Student: The target is a four-helix bundle protein from the Microgenomates group. Where does the antibody Fv sit on it?

Tutor: It covers a patch of helix surface and nearby loops, taking in both ends of the target chain. All structures and binding changes here are computed, not measured.

Student: The target sequence is: MKGKVRKPEDIRERTFKFALRVIKLCKELPKNEINRVLINQVLRSGTSIGANLEEALGAHTKAEFTNSTNIAKKEARETNYWLRIMAESNSLKMKRRMENLLDEAEEILKILTSSVKKLKNT

The starting Fv is: VH: QVQLQESGPGLVKPSETLSLTCTVSGFSLDDDYWHWVRQAPGKGLEWLGVIIDLYLIVYNTPFTSRLTISVDTSKNQFSLKLSSVTAADTAVYYCARQDSQDNYHWGQGTLVTVSS VL: EIVLTQSPDFQSVTPKEKVTITCRASQSVDSLLHWYQQKPDQSPKLLIKHASTLLSGIPSRFSGSGSGTDFTLTINSLEAEDAATYYCQQDLSFPLTFGQGTKLEIK

Tutor: Numbering runs sequentially along each chain. Binder residues carry VH or VL, and all others belong to the target.

Student: Is VH Tyr55 to Asn an improvement over the starting design?

Tutor: No, it is predicted to be on par. In CDR-H2, the tyrosine rests against the target's Pro8 and Ile111 and shares a backbone hydrogen bond with Ile11. Asparagine loses Pro8, keeps the other contacts and adds a hydrogen bond to the Glu9 backbone, which may even out the trade. The starting design remains the parent, the best so far and the base for further mutations.

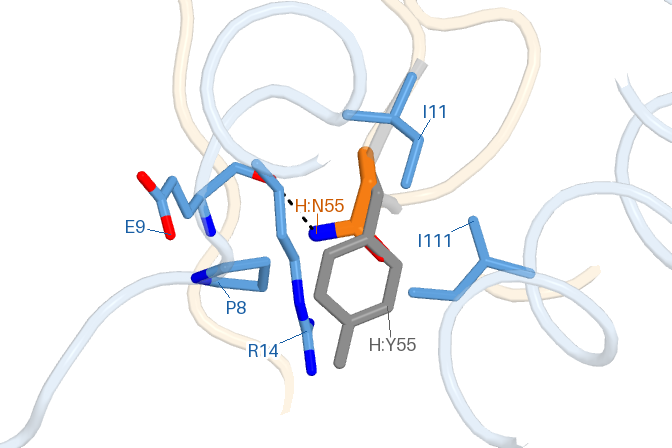
VH Tyr55 to Asn near Pro8, Glu9, Ile11 and Ile111, with the old side chain gray, the new one orange and target residues blue. Each close-up shows one of several predicted models, with close polar atoms joined by dashes; some don't hold up in repeat predictions, and the text doesn't count them.

Student: Characterise the effect of VH Tyr55 to Val with VL Leu96 to Tyr.

Tutor: Very unfavourable: predicted binding suffers badly, and the parent stays. The mutant cannot be placed reliably on the target, so its contacts are unknown. Branched valine might disturb the backbone pairing with Ile11, or tyrosine might crowd Lys62, which the leucine only grazes.

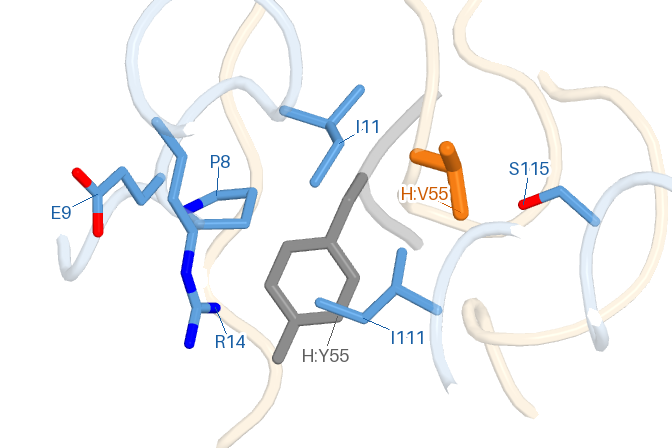
VH Tyr55 to Val, with Pro8, Ile11 and Ile111.

Student: Do VH Asp30 to Glu, VH Tyr33 to Leu and VL Ser93 to Asp reduce the hold on the target?

Tutor: Yes, the modelled hold is reduced, so they are dropped. In the parent, the VH Asp30 backbone bonds to Lys118, VH Tyr33 lies against and hydrogen-bonds with Lys118 and Thr122, and VL Ser93 bonds to the His60 backbone. Leucine lacks tyrosine's ring and hydroxyl, a plausible cost, but the mutant's placement is uncertain and any of the three could be responsible.

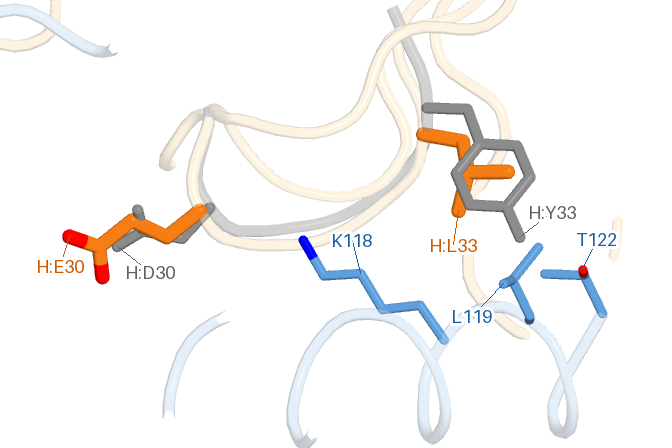
VH Tyr33 to Leu and VH Asp30 to Glu, with Lys118, Leu119 and Thr122.

Student: Does the mutant with VH Gln101 to Asp and VL Leu55 to Val bind less well than the parent?

Tutor: No, about as well in the prediction. These CDR-H3 and CDR-L2 positions make no lasting target contact before or after, which fits the result. The parent is unchanged.

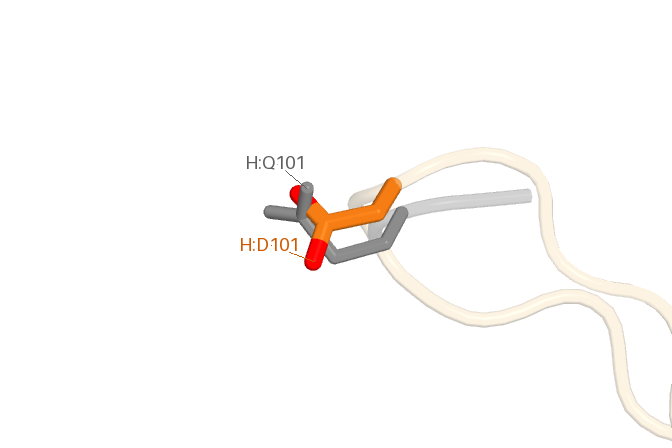
VH Gln101 to Asp, with no target residue close enough to draw.

Student: How does VH Tyr55 to Asp with VH Asn103 to Asp fare?

Tutor: It is predicted to fare far worse and is discarded. No dependable binding geometry emerges. VH Asn103 in CDR-H3 has no stable target contact, so one suspect is the charge placed beside nonpolar Pro8 and Ile111, where neutral asparagine is tolerated. An indirect effect through CDR-H3 is also possible.

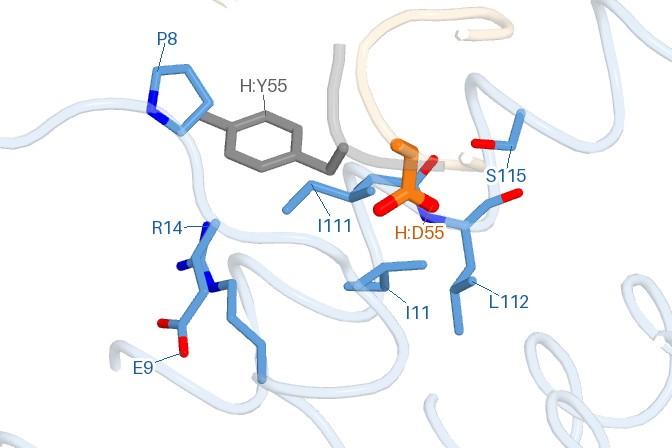
VH Tyr55 to Asp laid onto the parent's pose, with Pro8, Glu9, Ile11 and Ile111.

Student: Will VL Pro95 to His let the binder engage more strongly?

Tutor: Yes, much more strongly by prediction, and this becomes the parent. Neither residue keeps up a target contact, but the CDR-L3 neighbours change theirs. VL Phe94 now reaches Leu119 and VL Asp91 settles against Lys62, while VL Ser93 loses its bond to His60. VH Asp53 also gains a bond to the Ser115 backbone. Proline restricts the backbone, so replacing it may let the loop seat better.

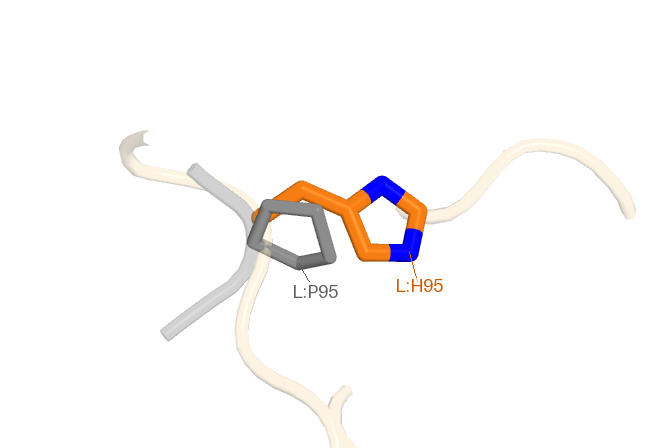
VL Pro95 to His, with no target residue near enough to show.

Student: Are VH Asp32 to Tyr, VH Tyr55 to Asn and VL Leu32 to Lys together an improvement?

Tutor: No, they are a predicted step backward and are not kept. VH position 32 retains its backbone bond to Lys118. VH Asn55 holds Ile11 and Ile111, while Pro8 passes to VH Ser70. In CDR-L1, a leucine that brushes Lys62 becomes a like charge close to it. That repulsion may hurt, as may the lost packing of VL Asp91 against Lys62 and VH Asp53 against Lys118.

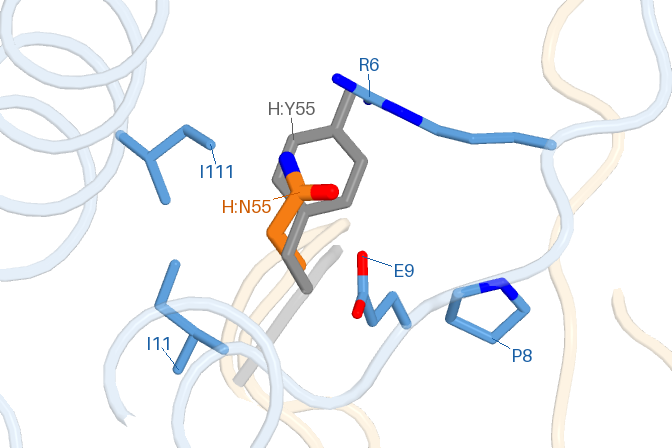
VH Tyr55 to Asn, with Arg6, Pro8, Ile11 and Ile111.

Student: What is the effect of VH Leu54 to Ala, VH Tyr55 to Asn and VL Leu32 to Lys?

Tutor: Favourable: computed binding improves, and all three enter the parent. VH position 54 has no regular target contact either way, and VH Asn55 again gives up Pro8. This time VL Lys32 stays clear of Lys62. The VH Ile57 backbone gains a bond to Arg12, although VH Asp53 loses contacts with Ser114 and Ser115. Unlike the previous mutant, this one has VH Ala54 and keeps VH Asp32. A smaller side chain may help CDR-H2 settle, but the contacts do not clearly explain the gain.

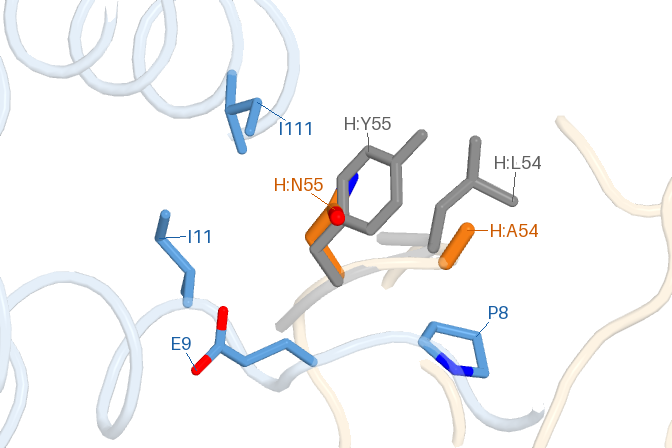
VH Tyr55 to Asn and VH Leu54 to Ala, with Pro8, Ile11 and Ile111.

Student: Do VH Asp32 to Tyr and VH Gln98 to Glu loosen the hold?

Tutor: No, the predicted hold becomes firmer, and both carry forward. In CDR-H3, glutamine scarcely reaches Lys62, whereas the similarly sized but negative glutamate forms a salt bridge with it. VH Tyr32 keeps the backbone bond to Lys118, and VL Ser93 slips off Thr61. The salt bridge is the likeliest cause, though neither mutation appears alone.

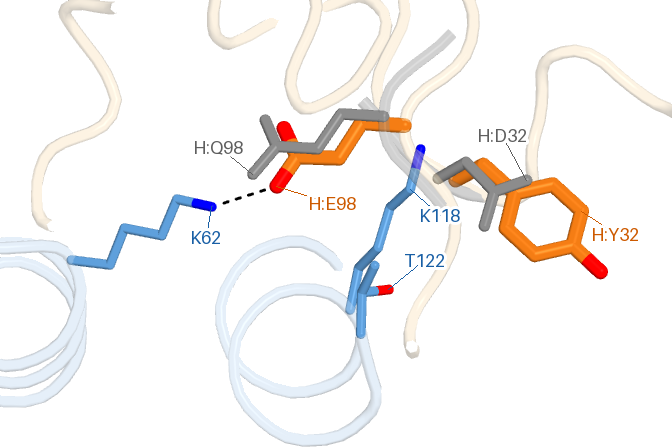
VH Asp32 to Tyr and VH Gln98 to Glu, with Lys62, Lys118 and Thr122.

Student: Does the VH Ile52 to Trp mutant bind less well?

Tutor: Yes, far less well in the model, so isoleucine stays. It nestles against Phe65 and Leu119 while its backbone bonds to Lys118. The mutant has no trustworthy pose, and tryptophan is probably too bulky for this hydrophobic spot.

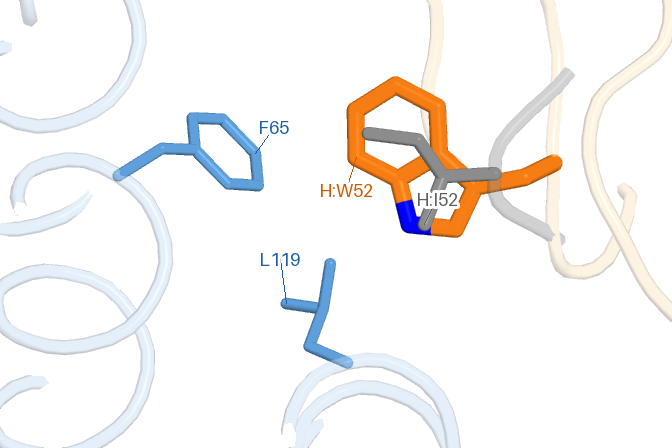
VH Ile52 to Trp, with Phe65 and Leu119.

Student: How does VH Asp53 to Gln compare with the parent?

Tutor: It is expected to fare about equally and is not adopted. Aspartate hydrogen-bonds to Ser115. The longer glutamine keeps that bond, adds others to Ser114 and the Ser115 backbone, and leans on Ser115, but VH Asn55 loses Ile111. Extra hydrogen bonds may bring little when they merely replace bonds to water.

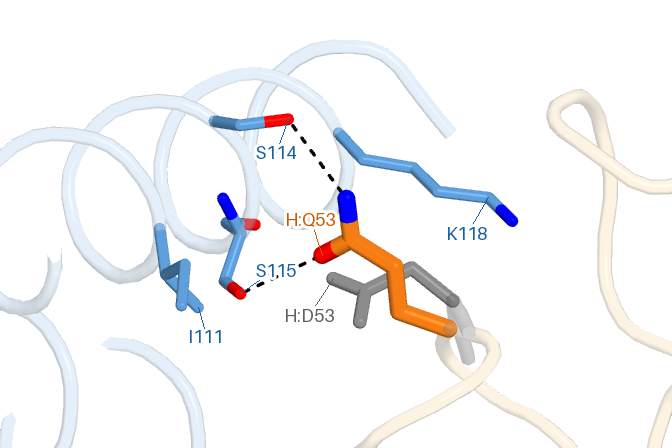
VH Asp53 to Gln, with Ile111, Ser114, Ser115 and Lys118.

Student: Will VH Leu56 to Thr make the binder engage more strongly?

Tutor: No, less strongly by prediction, so the parent stands. Leucine lies against the Phe65 ring, while threonine only skims Asp10, Ile11, Phe65 and Ser115. It seems too short and polar to cover that ring.

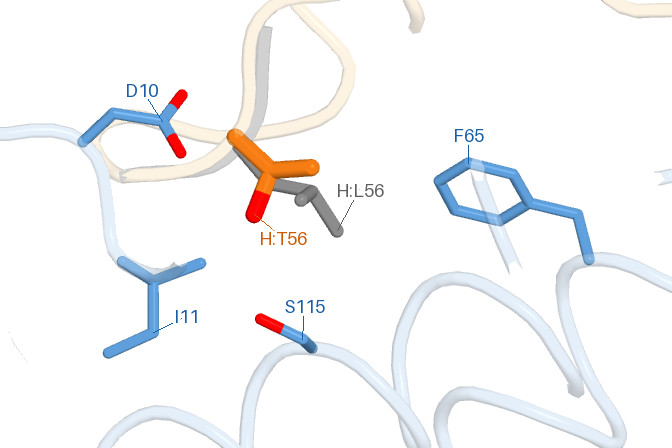
VH Leu56 to Thr, with Asp10, Ile11, Phe65 and Ser115.

Student: Do VH Asp30 to Glu, VH Tyr32 to Val and VH Glu98 to Trp improve on the parent?

Tutor: No, computed binding takes a step backward, and they are set aside. VH Glu30 loses the backbone bond to Lys118, while VH Val32 keeps its own. Tryptophan trades the Lys62 salt bridge for contact with Thr122, to which VH Tyr33 gains a hydrogen bond. The losses at the lysines plausibly outweigh those gains.

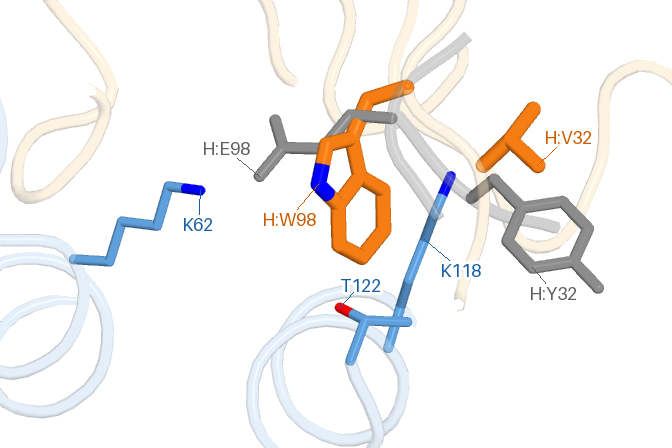
VH Tyr32 to Val and VH Glu98 to Trp, with Lys62, Lys118 and Thr122.

Student: Characterise VH Asp30 to Thr with VH Tyr32 to Phe.

Tutor: Neutral: predicted binding is essentially unaltered, and the parent is retained. Both CDR-H1 positions bond to Lys118 through their backbones before and after, which may be why these side chains can be swapped.

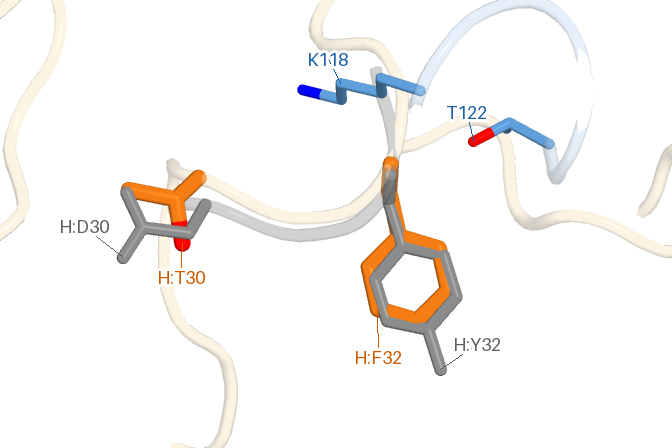
VH Tyr32 to Phe and VH Asp30 to Thr, with Lys118 and Thr122.

Student: Does VL Phe94 to Leu weaken the hold?

Tutor: Yes, the predicted hold is greatly reduced, so phenylalanine stays. Its ring spans Lys62, Phe65 and Leu119, and leucine misses Leu119. VH Ile52 also loses Phe65, and VH Ser100 loses Thr122, suggesting that the ring helps seat both chains.

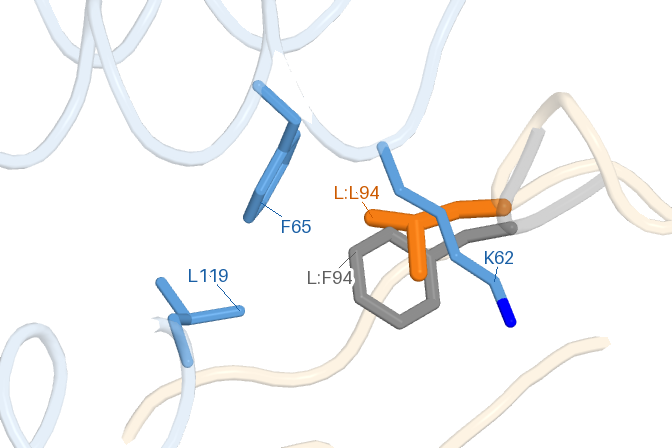
VL Phe94 to Leu, with Lys62, Phe65 and Leu119.

Student: Which design is best overall?

Tutor: The current parent, which is predicted to bind far better than the start. It carries VH Asp32 to Tyr, VH Leu54 to Ala, VH Tyr55 to Asn, VH Gln98 to Glu, VL Leu32 to Lys and VL Pro95 to His.

Its sequence is: VH: QVQLQESGPGLVKPSETLSLTCTVSGFSLDDYYWHWVRQAPGKGLEWLGVIIDANLIVYNTPFTSRLTISVDTSKNQFSLKLSSVTAADTAVYYCAREDSQDNYHWGQGTLVTVSS VL: EIVLTQSPDFQSVTPKEKVTITCRASQSVDSKLHWYQQKPDQSPKLLIKHASTLLSGIPSRFSGSGSGTDFTLTINSLEAEDAATYYCQQDLSFHLTFGQGTKLEIK

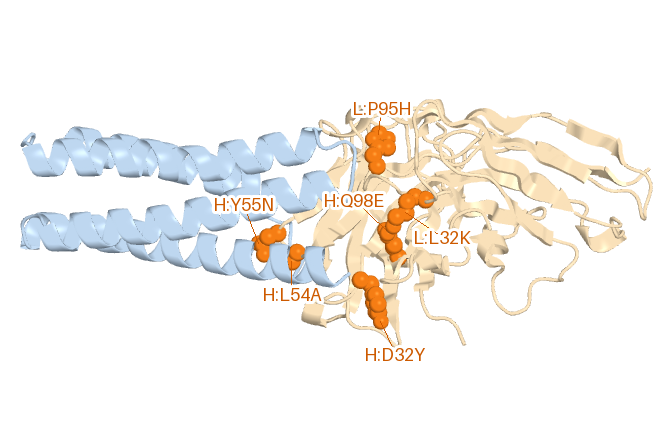
The final complex, with the target pale blue, the binder pale orange and side chains that differ from the start as orange spheres.

Student: What does this target want from a binder?

Tutor: The predictions favour well-fitted hydrophobic side chains over Phe65 and Leu119: an aromatic ring at VL 94, isoleucine at VH 52 and leucine at VH 56. They favour histidine over proline at VL 95, apparently for its effect on the loop. Lys62 seems best served by acidic partners, VL Asp91 and VH Glu98. Backbone bonds hold Lys118, Ile11 and Arg12, while VH Tyr33 covers Lys118 and Thr122, and VH 55 accepts tyrosine or asparagine.

They argue against much more bulk at VH 52, a small polar residue at VH 56 and losing the ring at VL 94. Valine or aspartate at VH 55, leucine at VH 33, glutamate at VH 30 and tryptophan at VH 98 also look risky, though that evidence comes only from combined mutations.